Engineer: Let's start with the two sequences. The target is phage tail assembly protein, from Cyanophyceae: MPQQEVKFTLPKGLLDPQGNLHRQGSMRLAIGKDELVLQSDRRVVADPAYGVFVMLSQVITQLGELTQVTPELLEQTFLIDFLYLKQLFGNLHPQSIGVSPLGEL
The binder is a minibinder of 81 residues, and this is the starting design: SSEELRRILLRLVREFDEGLDEKIKQGGTVEDLREYFENFLKYIREELEDYSEEVVERFESFFRRYFEYFMFFPDDDFLNQ

Folding the sequences together gives this model.
């Protein structure tokens, strides 16, 4: 049972294959199991950038009328919606900040 | 020279960031961003045609890590657009 869950509304909305727009959803906190799922995903091993789609698909508990939010569905989102979800995730996990390579300049 | 390469890298970062901003403003999708990134890597090779493969690979590695960082952790400057 998730203990902390926040409701959200996507700026534009996720358009499913049937043409329905889904904007309102919920996000829970990540738990240790979510990290295990991430670490075992073969696409994440091959491409670490894919990890964001897997993690978001685990923690989004509701999005409109969708029965499941998959990594593949998240790849098709508007960039502004995707960045919104990443920011929301980061706000819920303030100690998960990575290191920017810009400091190498 | 090392200073010349640094100047080129900073310019390319600026160009990459500007293109990202345009994709967001135009209502682009995550898939559009992936295409943009792949095309940007081709552009890097054109810009560095006079340099060794080692230099080209260092630039490509930098931008792959930069893109990876962008995909995982939002840059506040981009999210305030």
């Amino acid at each position: 049972m998730p203990q902390q869950e926040v409701k959200f509304t996507l700026p534009k909305g996720l358009l499913d294959p049937q043409g329905n727009l889904h904007r309102q959803g919920s996000m829970r906190l990540a738990i240790g199991k979510d990290e295990l799922v991430l670490q075992s995903d073969r696409r994440v091993v091959a491409d670490p950038a894919y990890g964001v789609f897997v993690m978001l698909s685990q923690v989004i508990t509701q999005l409109g009328e969708l029965t499941q939010v998959t990594p593949e569905l998240l790849e098709q989102t508007f960039l502004i919606d995707f960045l919104y979800l990443k920011q929301l995730f980061g706000n819920l996990h303030p100690q998960s900040i990575g290191v920017s390579p810009l400091g190498e300049l | 020279s090392s200073e010349e390469l640094r100047r080129i890298l900073l310019r390319l970062v600026r160009e990459f960031d500007e293109g990202l901003d345009e994709k967001i403003k135009q209502g682009g999708t995550v898939e559009d961003l992936r295409e943009y990134f792949e095309n940007f890597l081709k552009y890097i090779r054109e810009e560095l045609e006079d340099y060794s493969e080692e230099v080209v690979e260092r630039f490509e590695s930098f931008f792959r890590r930069y893109f990876e960082y962008f995909m995982f952790f939002p840059d506040d400057d981009f999210l305030n657009q």
What does the site look like?

Analyst: Largely greasy, with charges at its edges. Binder helices 1 and 2 cover target L79, while V30 on helix 2 reaches F53 and F82. Helix 3 carries much of the rest: M71 and F72 pack around A49 and V52, and Y66 and Y69 lie along the target's tail, from G98 to L102. At the edges, binder R34 pairs with D47 and E75, and R65 with E104. Structures and rankings alike are computed, not measured, so whether any of these designs binds is unknown.

Engineer: The first design makes two edits, Y69S on helix 3 and F73L in the loop after it. What do the old residues do?

Analyst: Y69 packs along target G98, V99, S100 and P101, and F73 on I97 and G98. The design comes out behind in the prediction, so the template stays as it was. The model finds no settled placement for the variant, leaving no new contacts to read. Serine is probably too small to cover what tyrosine covers, but the two edits aren't separated.

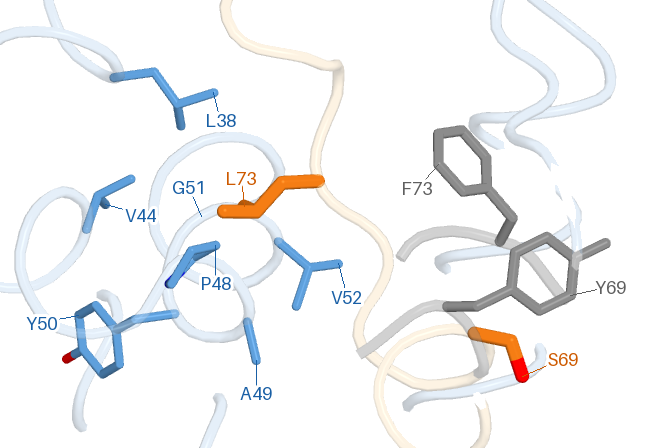
Y69S and F73L laid onto the earlier design's pose, with old side chains gray, new ones orange and target residues, including P48, A49 and V52, blue. These views use one predicted model apiece and draw its polar contacts as dashes; the text follows the consensus of the predictions, so the two can differ.

Engineer: Next, K23R on helix 1 with E31V at the start of helix 2.

Analyst: K23 only brushes target L79, while E31 makes a backbone-to-backbone hydrogen bond with E75. The calculation puts this design level with the template, which stays. R23 sits much as K23 did. V31 lies near E75 and Q76, without the backbone bond. Removing a negative charge from beside E75 may offset that loss.

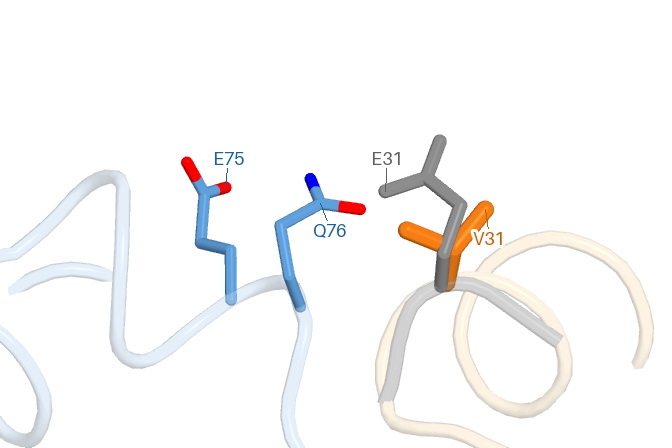
E31V beside target E75 and Q76.

Engineer: Now two tyrosines on helix 3 change together: Y66D and Y69K.

Analyst: Y66 packs on target P101 and L102, and Y69 on the stretch from G98 to P101. The pair is disfavored by the calculation, and neither edit is kept. Again the variant has no reliable pose. Charged side chains are likely a poor trade for aromatic rings against this mostly uncharged stretch.

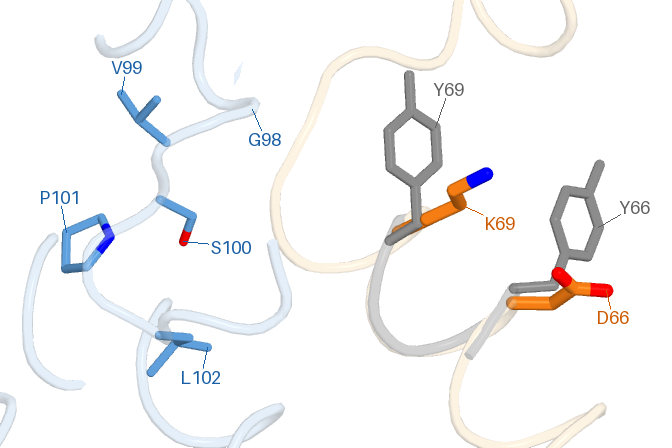
Y66D and Y69K near target G98, V99, S100, P101 and L102.

Engineer: What about G28W, in the loop before helix 2, with Y69H?

Analyst: G28 contributes a backbone-to-backbone hydrogen bond with target L79, and Y69 has the same packing as before. This design also comes out behind, and the template is unchanged. No dependable contacts emerge. Histidine offers less surface than tyrosine, though the bulky W28 could equally be at fault.

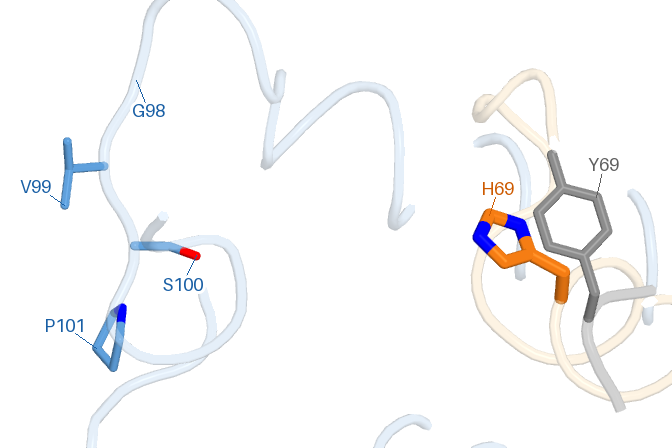
Y69H near target G98, V99, S100 and P101.

Engineer: Then E31S on helix 2 and F73N in the loop after helix 3.

Analyst: E31 holds its backbone bond with target E75, and F73 packs on I97 and G98. Together the edits come out ahead in the prediction, and both carry forward. S31 keeps the backbone bond. N73 packs on S96 and I97, its side chain bonds to the backbone of I97, and its own backbone bonds to K86, a bond M71 gives up. Asparagine's polar side chain probably suits the exposed backbone there, but the share owed to each edit is unknown.

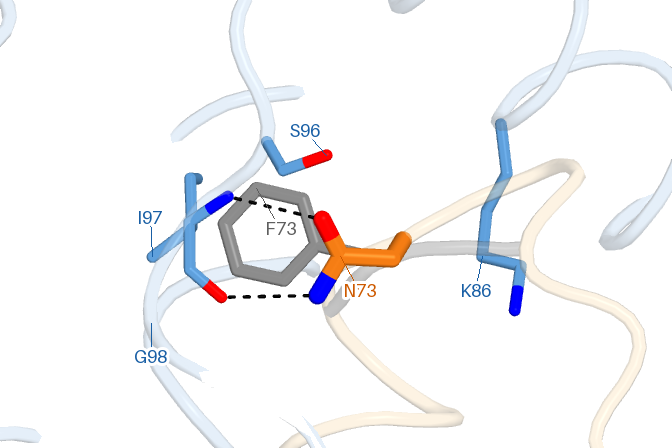
F73N near target K86, S96, I97 and G98.

Engineer: A triple next: E68L and Y69I on helix 3, and F78I on helix 4.

Analyst: E68 packs on target P48 and A49, Y69 on G98, V99 and S100, and F78 has no lasting contact. The calculation places this design far behind, so all three edits are dropped. The model can't place the variant with confidence. Isoleucine lacks tyrosine's ring, which may matter at 69, but three edits at once leave the cause open.

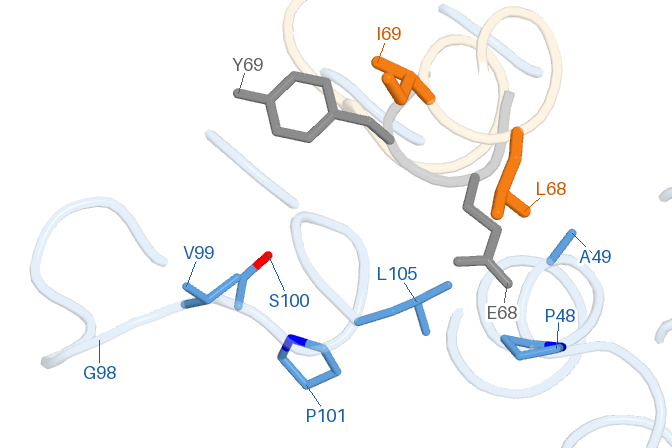
E68L and Y69I, with target P48, A49, G98, V99, S100, P101 and L105 drawn.

Engineer: L33I on helix 2 and Y66F on helix 3 look like gentle swaps. Are they?

Analyst: L33 packs on target L79, and Y66 on P101 and L102. Even so, the pair falls far behind the template, which stands. There is no trustworthy pose, and the old contacts don't explain so large a drop from such similar side chains.

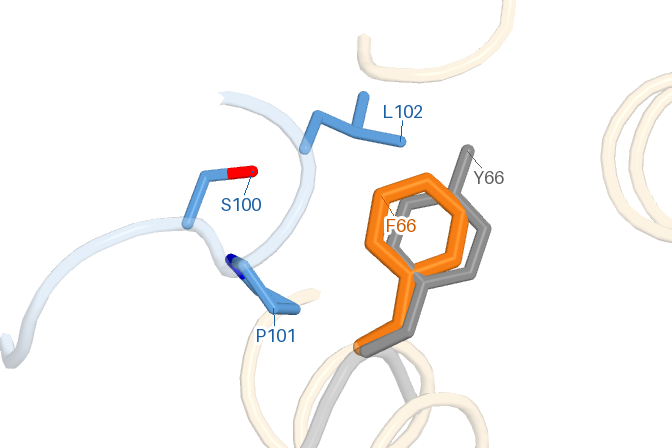
Y66F laid onto the earlier design's pose, near target S100, P101 and L102.

Engineer: Now a single edit at a position already changed: N73L.

Analyst: N73 packs on target S96 and I97, with its side chain bonded to the I97 backbone and its own backbone to K86. Leucine is disfavored by the calculation, so N73 stays. L73 turns to V52, M55 and F89 instead, and both sets of hydrogen bonds go. Leucine can't replace the side-chain bond, which is a likely part of the cost.

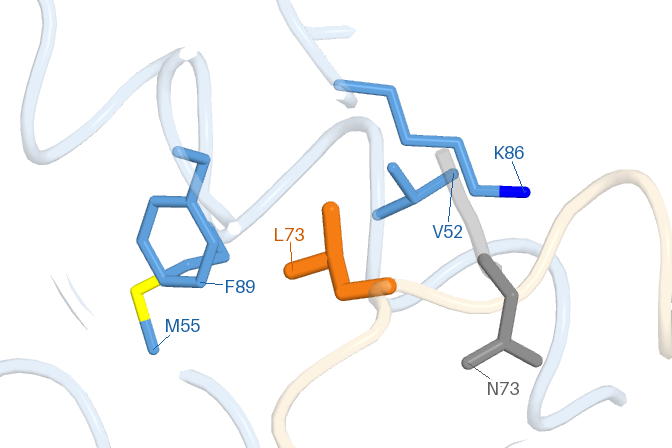
N73L, with the old binder laid onto the new pose, near target V52, M55, K86 and F89.

Engineer: On helix 1, L10R puts a charge where a leucine sits.

Analyst: L10 packs on target L105. The edit comes out ahead in the prediction and joins the template. R10 still packs on L105. The contacts don't explain the gain: V30 adds L79, but F70, M71 and F72 each lose a neighbor.

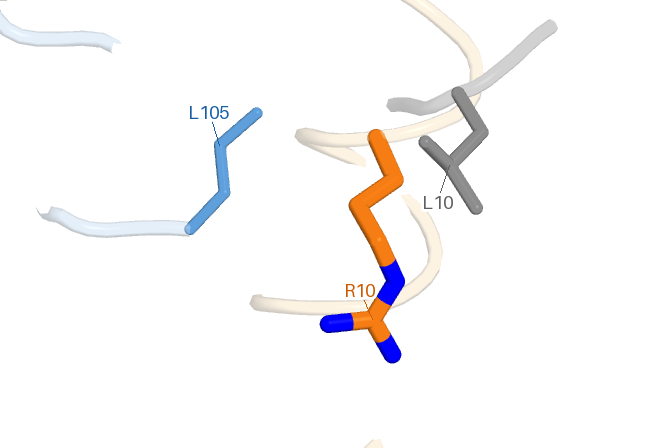
L10R beside target L105.

Engineer: And R10A, at the same place?

Analyst: The residue it replaces lies against target L105. Alanine falls far behind in the calculation, and R10 is kept. A10 has no lasting contact, and N73 also loses its side-chain bond to I97. Alanine is probably too short to do arginine's job here.

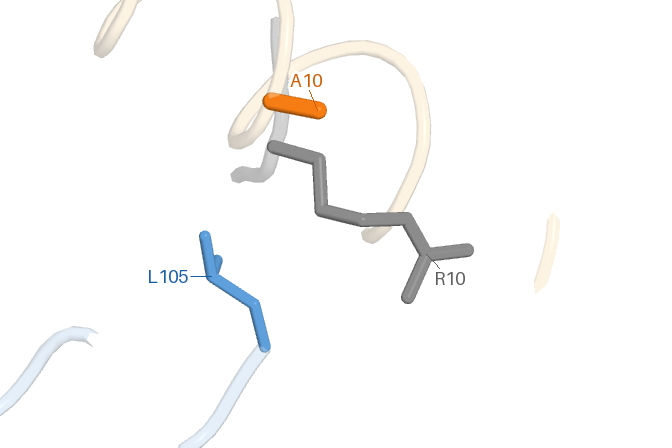
R10A beside target L105.

Engineer: Another triple: S31H on helix 2, with M71Y and F72V on helix 3.

Analyst: S31 sits close to target E75 and Q76, M71 packs on V52, F53 and F82, and F72 on L38, G51, V52 and I97. The design is strongly disfavored, and the template holds. No firm pose comes back. Valine probably fills less of the space F72 occupies, but the three edits can't be told apart.

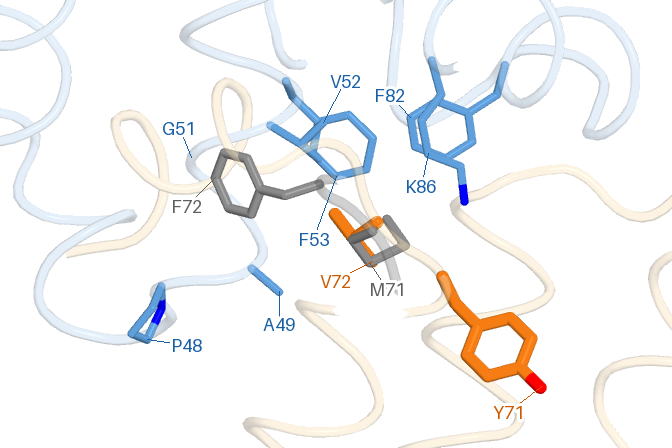
M71Y and F72V laid onto the earlier design's pose, near target P48, A49, V52, F53 and F82.

Engineer: G28K, alone this time?

Analyst: G28 bonds backbone to backbone with target L79. The prediction calls it a tie, so the edit isn't carried forward. K28 keeps the same bond, which fits a contact that doesn't depend on the side chain. Small gains and losses appear elsewhere.

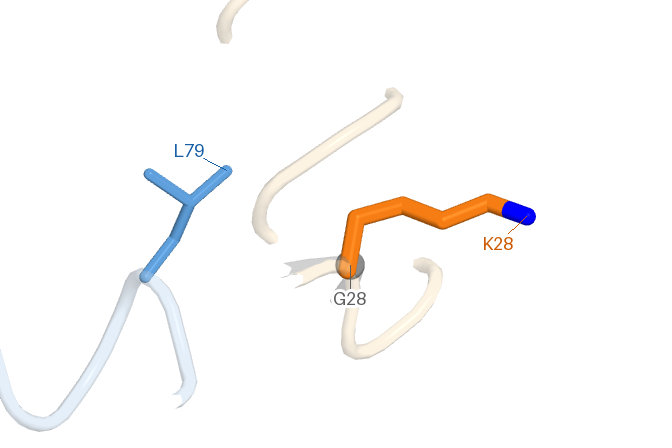
G28K beside target L79.

Engineer: Two arginines next, I24R on helix 1 and L33R on helix 2.

Analyst: I24 packs on target L79 and L83, and L33 on L79. This design lands far behind, and neither edit survives. The model doesn't settle on a pose. Setting two positive charges against leucines is the likely problem.

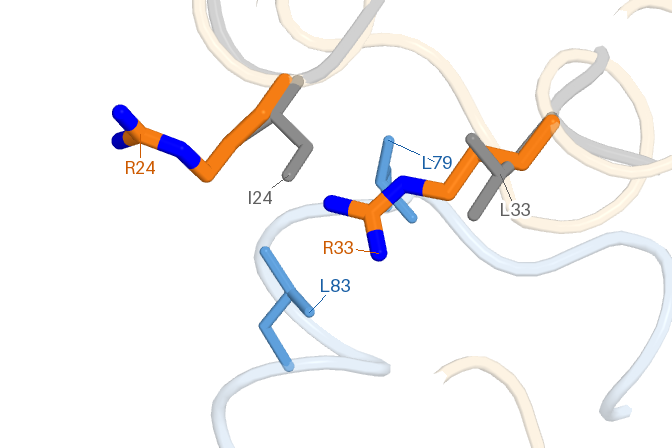
I24R and L33R laid onto the earlier design's pose, near target L79 and L83.

Engineer: F72W, near the end of helix 3?

Analyst: F72 packs on target L38, G51, V52 and I97. Tryptophan is favored by the calculation and enters the template. W72 keeps those neighbors, adds M55, and its side chain bonds to the backbone of P48. The larger ring, with a polar N–H, probably helps on both counts.

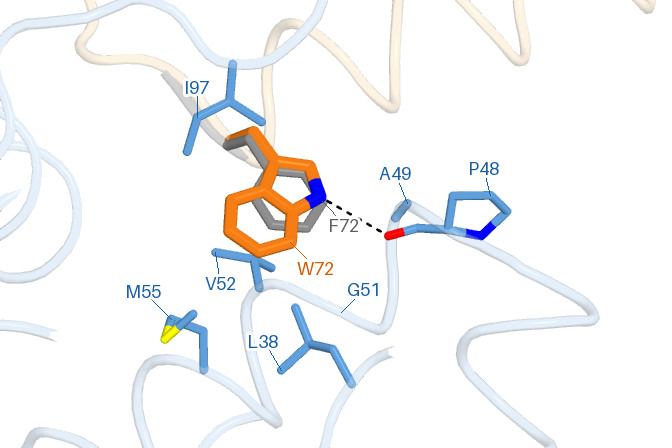
F72W near target L38, P48, A49, G51, V52, M55 and I97.

Engineer: Does the same swap work next to the tail, as Y69W?

Analyst: Y69 packs on target G98, V99 and S100. Here tryptophan merely matches the template, which keeps its tyrosine. W69 packs on I97, S100 and P101 and its side chain bonds to the G98 backbone, but N73 loses its side-chain bond to I97. Those changes may cancel out.

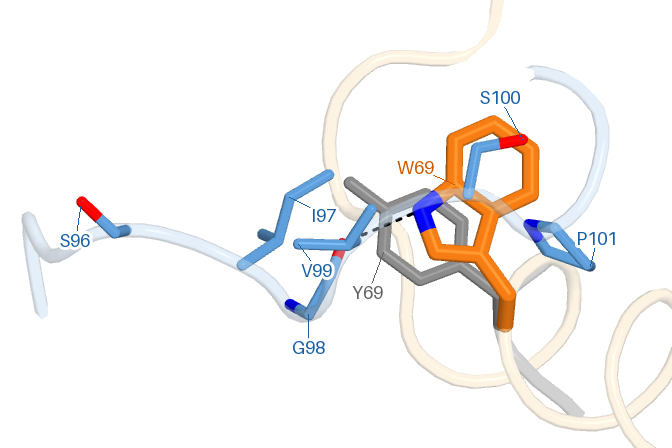
Y69W near target S96, I97, G98, V99, S100 and P101.

Engineer: Then L9V and V13R on helix 1, with R34M on helix 2.

Analyst: L9 packs on target L105, and V13 on L102 and L105. R34 packs on F53 and pairs with E75, but lies near the like-charged R43. The calculation sees no real difference, so none is adopted. V9 keeps L105, R13 keeps L102 and M34 keeps F53. Methionine gives up the attraction to E75 and the repulsion from R43 together, which may balance.

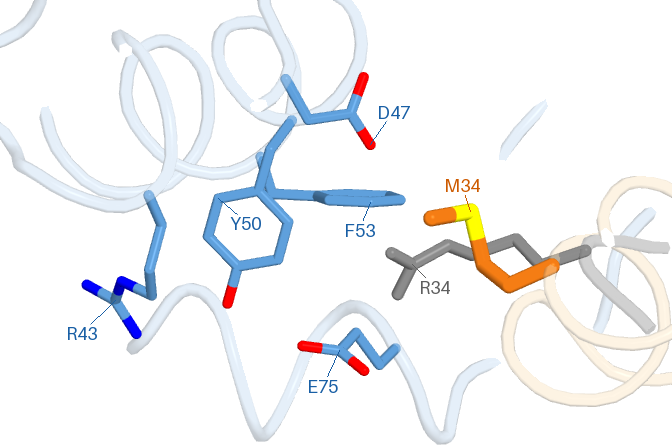
R34M near target R43, D47, Y50, F53 and E75.

Engineer: And R34N by itself?

Analyst: The arginine has the same neighbors as before: target F53, E75 and R43. This edit also ends level, and R34 remains. N34 hydrogen-bonds to E75 but no longer packs on F53. As with methionine, losing the charge may remove a cost along with a benefit.

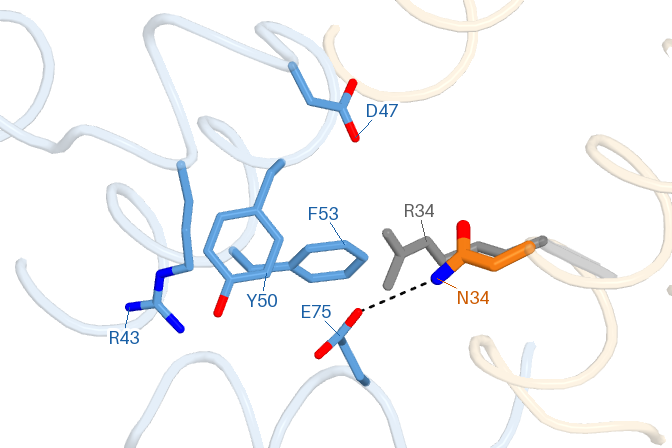
R34N near target R43, D47, Y50, F53 and E75.

Engineer: F78L, on helix 4?

Analyst: F78 only grazes target Q87. The prediction barely moves, and the template keeps F78. L78 has no lasting contact, and R10 loses its packing on L105. With so little touching the target at 78, a small effect is unsurprising.

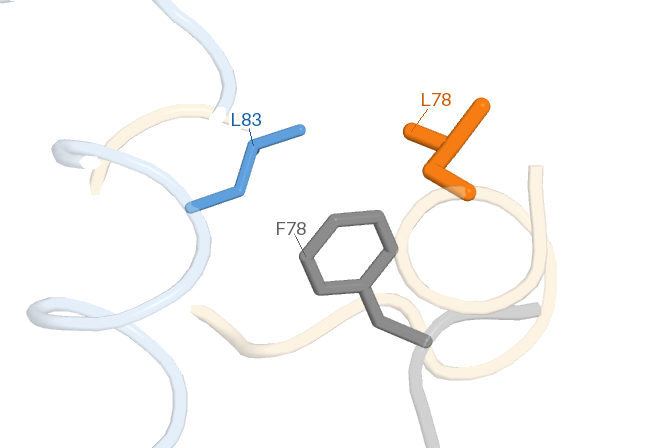
F78L, with the old binder laid onto the new pose, near target L83.

Engineer: Now G28K returns, joined by E38R on helix 2 and F62Y on helix 3.

Analyst: G28 has its backbone bond with target L79, E38 touches nothing on the target, and F62 packs on P101, L102 and L105. The trio comes out ahead, and all three edits are carried forward. K28 keeps the bond and R38 still has no contact. Y62 packs on P101 and L105, and its side chain bonds to the P101 backbone. That added hydroxyl is a plausible source of the gain, but nothing isolates it.

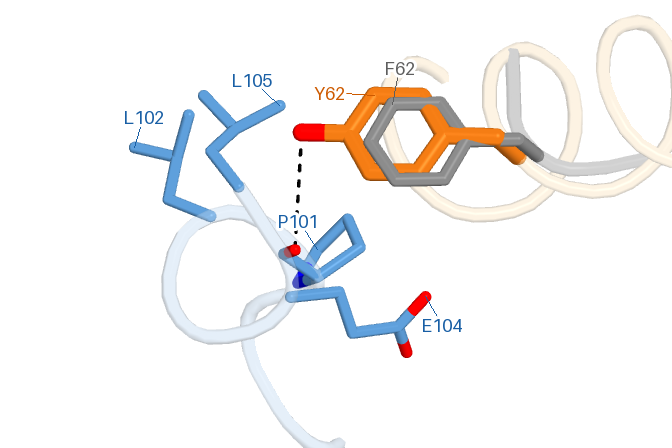
F62Y near target P101, L102, E104 and L105.

Engineer: So which design is the overall best?

Analyst: This last one, predicted to be far better than the start. It carries L10R, G28K, E31S, E38R, F62Y, F72W and F73N: SSEELRRILRRLVREFDEGLDEKIKQGKTVSDLREYFRNFLKYIREELEDYSEEVVERFESYFRRYFEYFMWNPDDDFLNQ

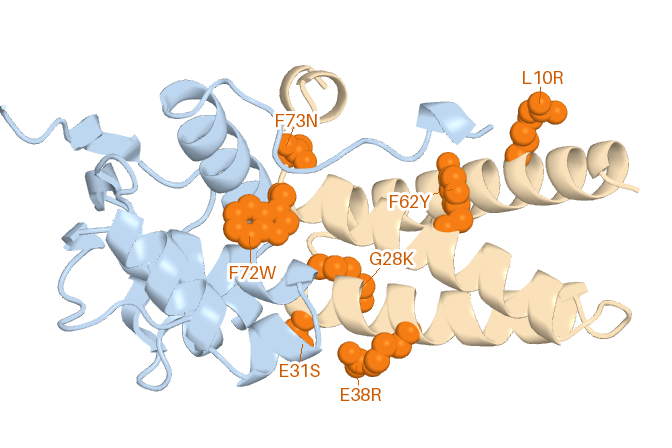
The whole final complex, target pale blue and binder pale orange, with side chains that differ from the start as orange spheres.

Engineer: What does this target want from a binder?

Analyst: The predictions favor a broad aromatic at 69, along target G98 to P101. Tyrosine and tryptophan tie there, while serine, lysine, histidine and isoleucine appear only in designs that fall behind, always with other edits. At 72, tryptophan beats phenylalanine on its own, filling the pocket around G51, V52 and M55. Position 73 favors asparagine over leucine, since its side chain can bond to the I97 backbone.

Arginine at 10 is preferred to both leucine and alanine, though its contact with L105 comes and goes, so the reason is unsettled. I24 and L33 face leucines and are best left greasy: arginine at both is heavily disfavored. Keeping Y66 is prudent, as both designs that change it lose, though never by that edit alone. Tyrosine at 62 is promising but untested alone.

Other places are forgiving. Position 34 accepts asparagine, and 28 accepts lysine while its backbone bond holds. At 31, serine and valine both appear in designs that hold level or better. What to avoid, then, is charge against the leucines, small side chains where a wide ring lies, and a greasy residue at 73.